# Interface variants of a nanobody against a cytochrome c biogenesis Ig-like domain

The starting design is a 119-residue nanobody (VHH) modelled against a cytochrome c-type biogenesis protein H Ig-like domain-containing protein from Ectothiorhodospiraceae. Every structure and binding effect described here is a computational prediction, not a measurement.

Starting design: EVQLVESGGGLVQPGGSLTLSCAASGFTFSSASLAWYRQAPGKKRELVAGIYNIGVPMYMDSVKGRFTISRDNAKNSVYLQMNSLRAEDTAVYYCAAVLYTGGRRTRYWGQGTLVTVSS

Target: MYRLLSALMFTALLAACGGNTASDTGVSGTVSIDPQLTERVSADDTVFIFARLPEGPPMPLAILRLQVSDLPYEFQLDDSQAMTDMTLSSADRVVVVARVSRTGQAMPSPGDLEGQSGTVSTGSQGLEIVIDRVIR

This is the structural model for those sequences.
């Protein structure tokens, strides 16, 4: 069954990945803001771009901070932005989130703006993320 | 040489407060993520709180609302403000730093500082 094959491939991939996968384990793309939302933000409002697991704790695997004036922004997330052993290289699937924070804090607050990639494979490039929602 | 030196541990009554400090040297502090771990007798070392290199804090559920992590890059220091302390917070607390240099992620540990919460 493919579960047994997946376990064997997983073991082999871990051995191979431990040596050579740092550059292949990030995510990259572009973040922009929906033009209809530009009236809701100031140029110096904080933007966070981060990857998280699709399920489980919402802890960022990697996180960047920038300003609205930097949008549209070509981003790269990788293990250099990890805080713990929960890293991009330790995950197969992630969600990339972009959030405009009015308070400058990473915790979401009502009125913040957000967009996300949906669930993607780690190593994905050319993601296009549009900040297009207001958090209620 | 990378050094992390914790201070501020001690004996405190339940409901009390302590501030732990960790002074760092031997690396570019602003590029590192910092964390506090703790180890109670007979238990494994566990993450308590962390702060990313960009200053974003994260907390484990057992300490949310009671503990606050902060960093001061000008003083090469990370702090843990512990409020509303409980007996189960008794542990040796360790400062940790994560560096990413030359494509390699390395974690460094301090020596630990003892916190005892007892009446």
């Amino acid at each position: 069954m493919y579960r047994l094959l997946s376990a064997l491939m997983f073991t082999a991939l871990l051995a191979a990945c431990g040596g050579n996968t740092a550059s292949d384990t990030g995510v990259s793309g572009t973040v922009s803001i929906d033009p209809q939302l530009t009236e809701r933000v100031s140029a110096d409002d904080t933007v966070f771009i981060f990857a998280r697991l699709p399920e489980g704790p919402p802890m960022p695997l990697a996180i960047l901070r920038l300003q609205v004036s930097d949008l549209p922004y070509e981003f790269q997330l990788d293990d250099s932005q990890a805080m713990t052993d929960m890293t991009l290289s330790s995950a197969d699937r992630v969600v990339v989130v972009a959030r405009v924070s009015r308070t400058g804090q990473a915790m979401p607050s009502p009125g913040d703006l957000e967009g996300q990639s949906g669930t993607v494979s780690t190593g994905s490039q050319g993601l296009e993320i549009v900040i297009d929602r207001v958090i209620r | 040489e990378v050094q992390l030196v914790e201070s501020g541990g001690g004996l405190v009554q339940p409901g009390g407060s302590l501030t732990l400090s960790c002074a760092a040297s031997g690396f570019t502090f602003s590029s590192a993520s910092l964390a506090w771990y703790r180890q109670a007798p007979g238990k494994k070392r566990e993450l308590v709180a962390g702060i990313y290199n960009i200053g974003v804090p994260m907390y484990m559920d057992s300490v949310k609302g009671r503990f606050t992590i902060s960093r001061d890059n000008a003083k090469n220091s990370v702090y843990l403000q512990m409020n509303s302390l409980r007996a189960e917070d008794t542990a040796v607390y360790y400062c940790a730093a994560v560096l990413y240099t030359g494509g390699r992620r390395t974690r460094y540990w301090g020596q630990g500082t003892l916190v005892t919460v007892s009446s």

Residues are numbered sequentially along each chain, not by an antibody scheme. The binder's CDR2 lies against a hydrophobic target surface that includes Phe48 and Ile63 in strands and Met59, Pro60 and Met83 in loops. CDR1 meets target Ala82 and Met83, and framework Leu47 rests against target Thr84. CDR3 covers the polar target residues Asp79, Ser80, Asp85 and Thr87.

Each trial edits the baseline, meaning the best binder so far, and is compared with it.

## The CDR2 patch and neighbouring contacts

Trial 1 makes p.Tyr52Arg/p.Met58Ser. Tyr52 lies against target Pro60, Ile63 and Met83 and hydrogen-bonds to the Pro60 backbone, while Met58 touches target Met59, Pro60 and Met83. The predicted effect on affinity is strongly detrimental. No reliable binding pose emerges, probably because hydrophobic contact is lost, though the two edits cannot be separated.

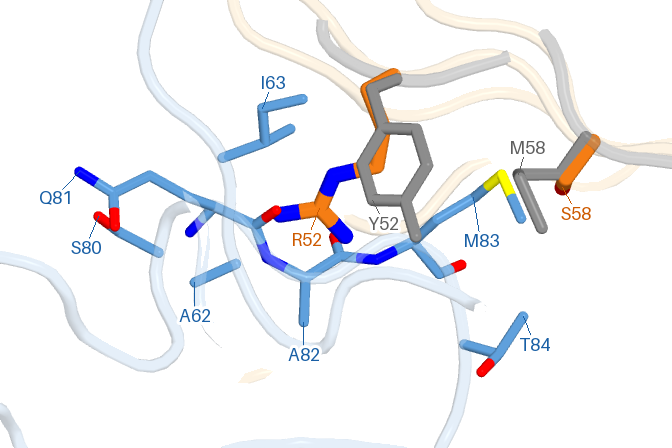
p.Tyr52Arg/p.Met58Ser overlaid on the baseline pose near target Ile63, Ala82 and Met83, with old side chains gray, new ones orange and target residues blue. Only one of the repeated predictions is pictured each time, with dashes for its possible hydrogen bonds; the text goes by what most predictions agree on, which may be fewer bonds.

Trial 2 makes p.Ile54Glu. Ile54 contacts target Phe48, Ile63, Leu64 and Arg65, and its backbone hydrogen-bonds to Arg65. Upon this edit, the complex is predicted to form far less readily, and its geometry is uncertain. Burying a carboxylate among nonpolar strand residues likely costs more than the nearby arginine can repay.

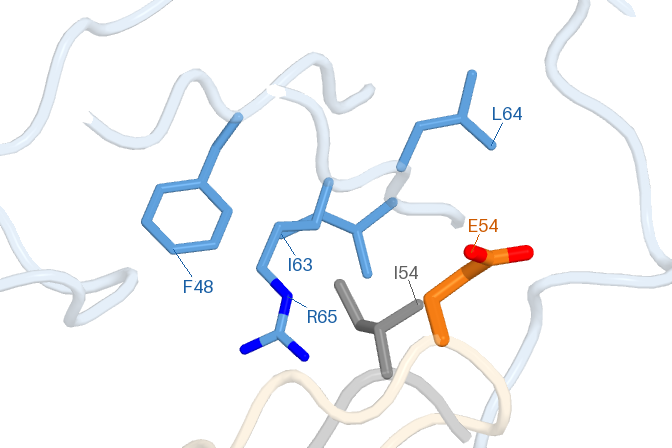
p.Ile54Glu with target Phe48, Ile63, Leu64 and Arg65.

Trial 3, p.Tyr52Pro, replaces the ring that meets target Pro60, Ile63 and Met83. If this edit is made, the binder is expected to bind much worse. It cannot be placed with confidence. Proline lacks tyrosine's reach and hydroxyl, and may also distort CDR2.

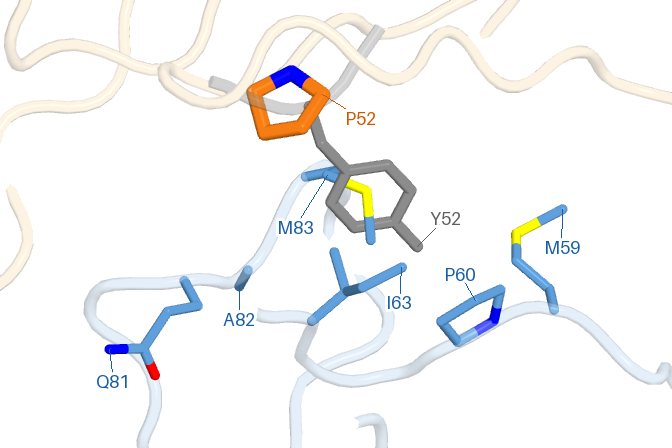
p.Tyr52Pro with target Pro60, Ile63 and Met83.

Trial 4, p.Tyr52Leu, puts an aliphatic side chain at the same site. The edit is predicted to be highly detrimental to binding, and no dependable pose results. Hydrophobicity alone appears insufficient here, which points to the flat ring, its hydrogen bond or both.

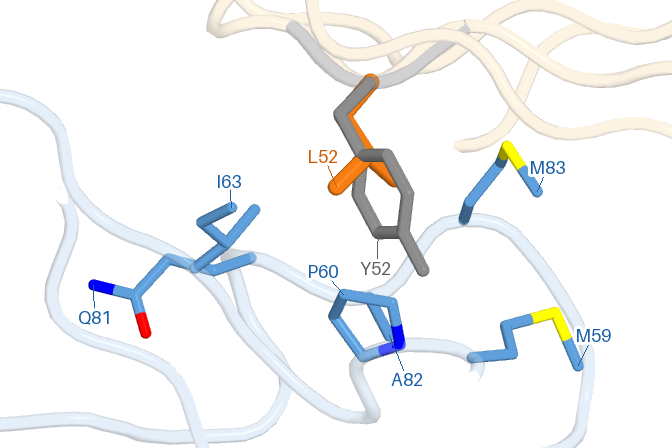
p.Tyr52Leu overlaid on the baseline pose near target Pro60, Ile63 and Met83.

Trial 5 makes p.Ser33Arg in CDR1. Ser33 hydrogen-bonds to the backbone of target Ala82 and touches Met83. The computed effect on affinity is a large loss, with no clear placement of the binder. Serine sits close to the target backbone, where arginine probably has no room.

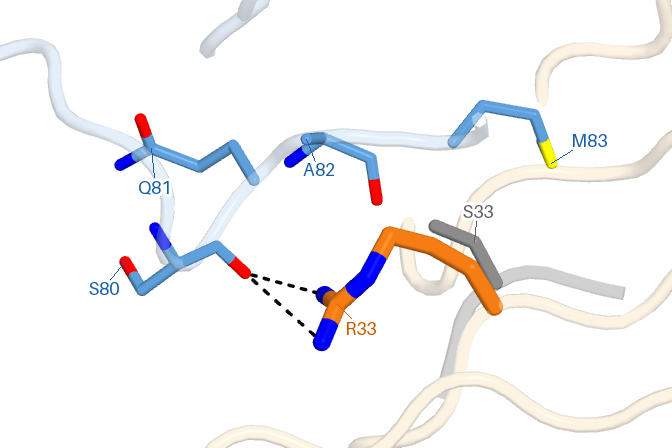
p.Ser33Arg with target Ser80, Gln81, Ala82 and Met83.

Trial 6, p.Tyr52Gly/p.Tyr100Glu, replaces both the ring beside target Pro60 and a CDR3 ring resting on target Asp79 and Ser80. The modelled complex forms far less readily and has no well-defined arrangement. Glycine presumably leaves a cavity, and glutamate may repel Asp79, but neither edit is tested alone.

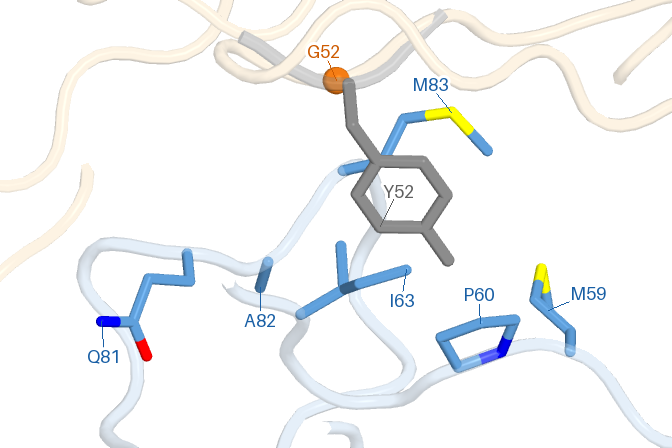
p.Tyr52Gly overlaid on the baseline pose near target Pro60, Ile63 and Met83.

## CDR2 from target Ser80 to Met59

Trial 7 applies p.Asn53Lys to the starting design, which is still the baseline. Asn53 only grazes target Ser80. With this edit, the binder is predicted to bind better. Lys53 hydrogen-bonds to the Ser80 backbone, while binder Ile54 loses contact with target Phe48. The longer side chain plausibly reaches a carbonyl that asparagine cannot. The edit joins the baseline.

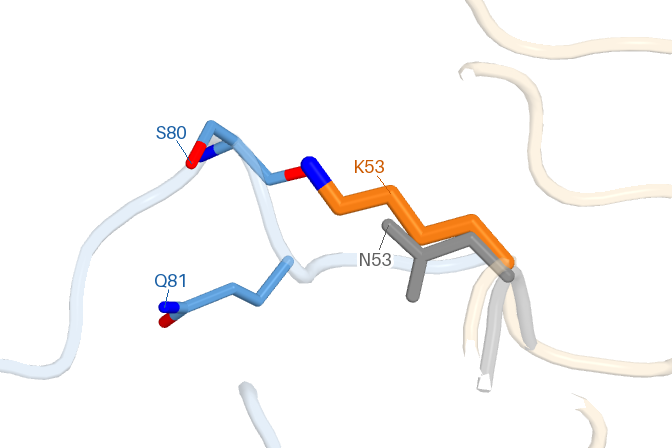
p.Asn53Lys with target Ser80 and Gln81.

Trial 8 makes p.Tyr52Arg/p.Gly55Val. Tyr52 now touches target Ala82 as well as its earlier partners, and Gly55 brushes target Arg65. The pair is predicted to be severely detrimental to binding, leaving the pose unresolved. Arginine likely suits the nonpolar site poorly, and valine may strain a turn that needs glycine's flexibility.

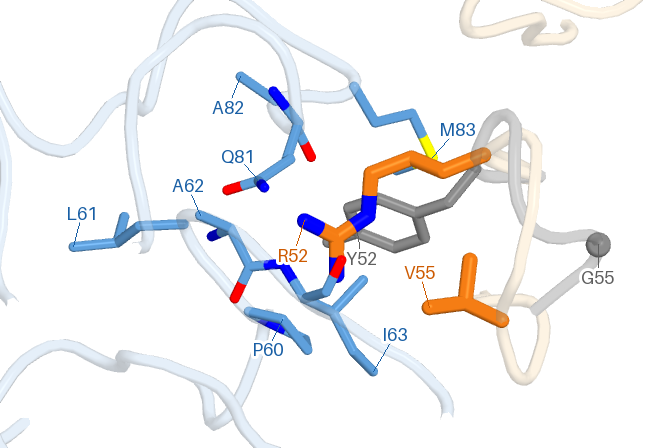
p.Tyr52Arg/p.Gly55Val overlaid on the baseline pose near target Pro60, Ile63 and Met83.

Trial 9, p.Tyr52Thr/p.Lys53Arg, changes the residues that bond to the target backbone at Pro60 and Ser80. The expected effect on affinity is strongly detrimental, and no trustworthy contacts can be read. Threonine is probably too short to stand in for tyrosine, while the effect of Arg53 itself is unknown.

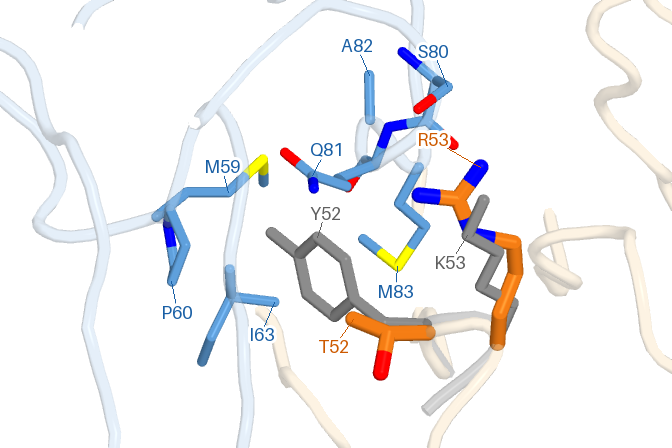
p.Tyr52Thr/p.Lys53Arg overlaid on the baseline pose near target Pro60, Ile63, Ser80 and Met83.

Trial 10 makes p.Met58Tyr, where methionine touches target Met59, Pro60 and Met83. Upon this edit, the complex is predicted to form more readily. Tyr58 keeps only the Met59 contact, so the contacts do not explain the gain. The baseline now carries Lys53 and Tyr58.

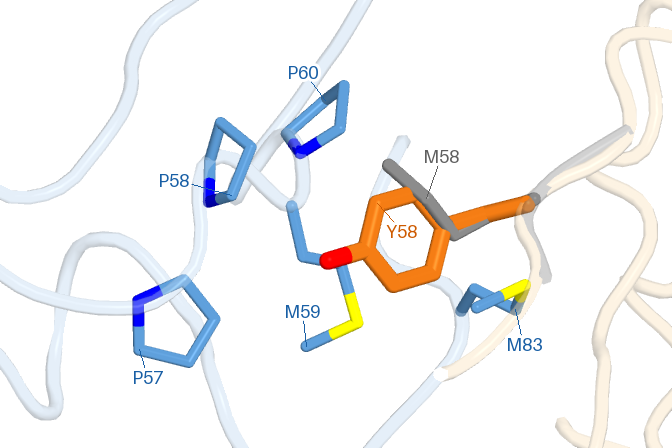
p.Met58Tyr with target Pro58, Met59, Pro60 and Met83.

## The target loops around Met83 and Asp85

Trial 11 makes p.Ser33Phe/p.Arg107Ser. Ser33 bonds to the backbone of target Ala82, and Arg107 in CDR3 forms a salt bridge with target Asp85. If both edits are made, the binder is expected to bind much worse. No credible pose is found. Crowding by phenylalanine would fit the arginine result at position 33, although removing the salt bridge may contribute.

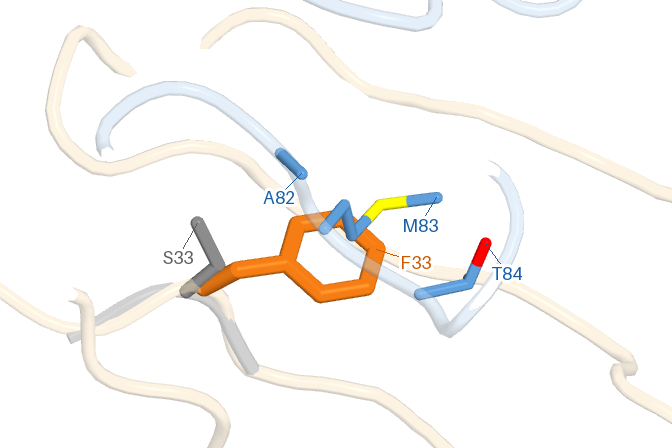
p.Ser33Phe overlaid on the baseline pose near target Ala82, Met83 and Thr84.

Trial 12, p.Tyr58Glu, replaces the ring that rests on target Met59. Applied to this binder, the edit is predicted to be detrimental to binding, so Tyr58 stays. Glu58 touches target Met59, Pro60 and Met83, as methionine does. These nonpolar partners probably offer a carboxylate little in return for shedding its water.

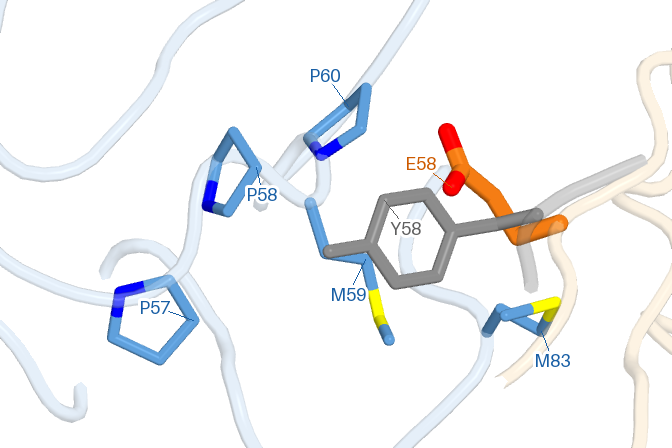
p.Tyr58Glu with target Pro58, Met59, Pro60 and Met83.

Trial 13 makes p.Arg105Asn/p.Arg107Gln. Both arginines form salt bridges with target Asp85, and Arg105 also touches target Thr87 and bonds to the Thr84 backbone. The predicted effect on affinity is beneficial, and both edits enter the baseline. Asn105 lies against target Asp79 and hydrogen-bonds to its backbone, while Gln107 only skims target Thr84 and Asp85.

Elsewhere, binder Val98 gains contact with target Met83 and Thr84, and binder Tyr58 with target Pro60, while binder Val56 loses target Ala106. The shorter side chains may let CDR3 settle into a fit worth more than the salt bridges, but neither edit can be credited alone.

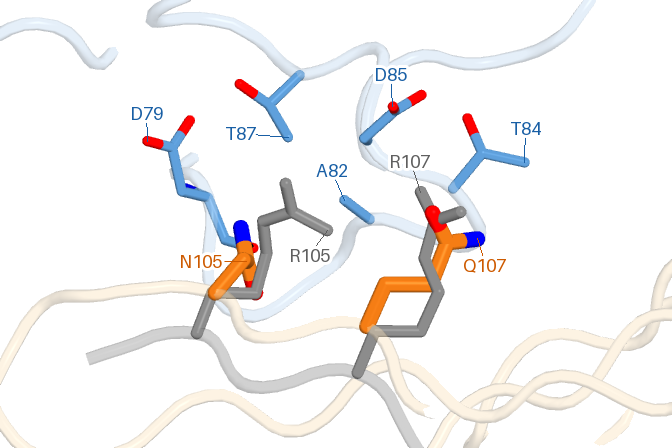
p.Arg105Asn/p.Arg107Gln with target Asp79, Thr84, Asp85 and Thr87.

Trial 14 makes p.Lys53Ser/p.Val98Gln. Lys53 bonds to the backbone of target Ser80, and Val98 sits against target Met83 and Thr84. The complex is predicted to form about as readily, and the baseline is unchanged. Ser53 has no consistent target contact, whereas Gln98 keeps valine's partners and bonds to the Thr84 backbone. One hydrogen bond may make up for the other.

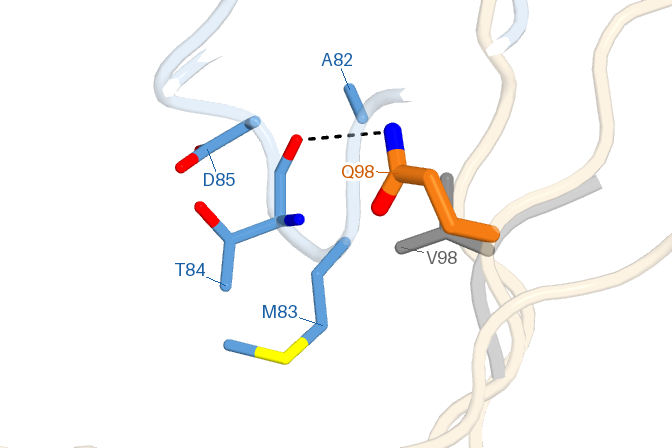
p.Val98Gln with target Ala82, Met83, Thr84 and Asp85.

Trial 15 makes p.Ile51Trp/p.Tyr52Val. Ile51 has marginal contact with target Met83, and Tyr52 meets target Pro60, Ile63, Ala82 and Met83. With these edits, the binder is expected to bind far worse, and its position is uncertain. Losing tyrosine could explain this, though tryptophan's bulk may also disturb the base of CDR2.

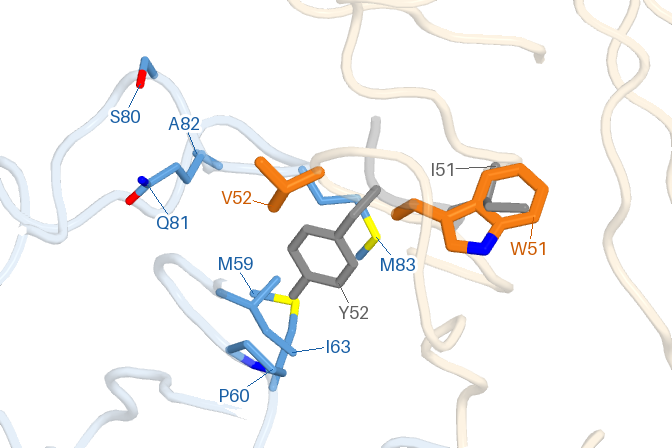
p.Ile51Trp/p.Tyr52Val overlaid on the baseline pose near target Pro60, Ile63 and Met83.

Trial 16, p.Asn105Tyr, replaces the residue bonded to the backbone of target Asp79. The edit is predicted to be highly detrimental to binding. Tyr105 leaves Asp79 and lies against target Asp85 and Thr87. It thus sits near arginine's former partners with neither arginine's salt bridge nor asparagine's hydrogen bond, which may account for the loss.

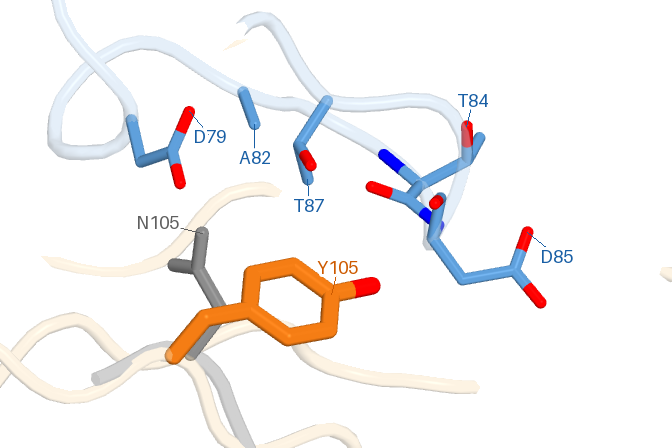
p.Asn105Tyr with target Asp79, Asp85 and Thr87.

Trial 17 applies p.Ser33Arg to the current baseline, where serine still bonds to target Ala82 and touches Met83. The computed effect on affinity is strongly detrimental, and no reliable pose emerges. The changes in CDR2 and CDR3 apparently open no extra room here.

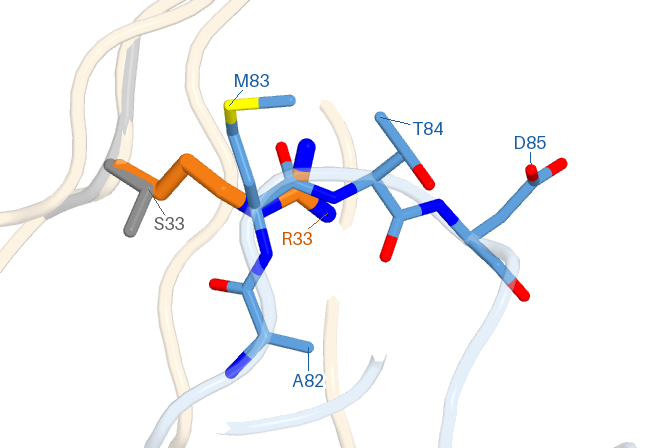
p.Ser33Arg overlaid on the baseline pose near target Ala82, Met83, Thr84 and Asp85.

## The whole interface

The best design is that of trial 13, p.Asn53Lys/p.Met58Tyr/p.Arg105Asn/p.Arg107Gln. It is predicted to bind far better than the start, with a confidently modelled interface.

Final design: EVQLVESGGGLVQPGGSLTLSCAASGFTFSSASLAWYRQAPGKKRELVAGIYKIGVPYYMDSVKGRFTISRDNAKNSVYLQMNSLRAEDTAVYYCAAVLYTGGRNTQYWGQGTLVTVSS

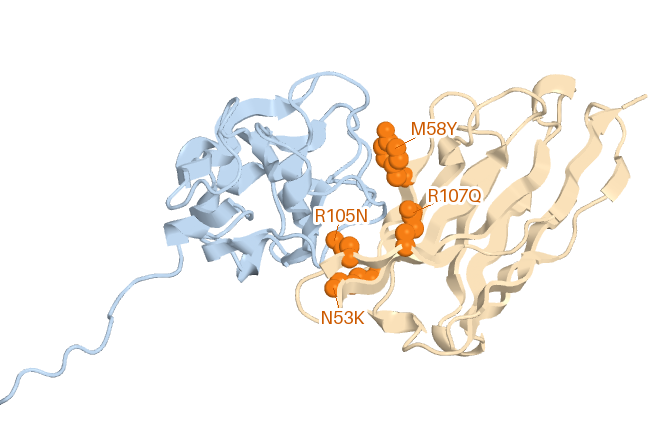
The final complex, with the target pale blue, the binder pale orange and side chains that differ from the start as orange spheres.

In this model, binder Tyr58 touches target Pro58, Met59, Pro60 and Met83 and bonds to the Met59 backbone. Framework Lys64 also meets target Met107.

The predictions favor a binder that covers the target's hydrophobic surface and hydrogen-bonds to its loop backbones. At the core, they favor tyrosine at binder position 52, a small serine at 33, nonpolar isoleucine at 54 and aromatic tyrosine at 58. Around it, they favor Lys53 reaching target Ser80, and compact, neutral Asn105 reaching target Asp79, with Gln107 alongside. Binder Leu47, Val56, Val98 and Tyr100 add contacts, though none is tested alone.

The predictions argue against replacing Tyr52, adding bulk at 33, placing glutamate at 54 or 58, and putting tyrosine at 105. Salt bridges to target Asp85 appear dispensable when CDR3 can fit against the neighbouring loop residues instead.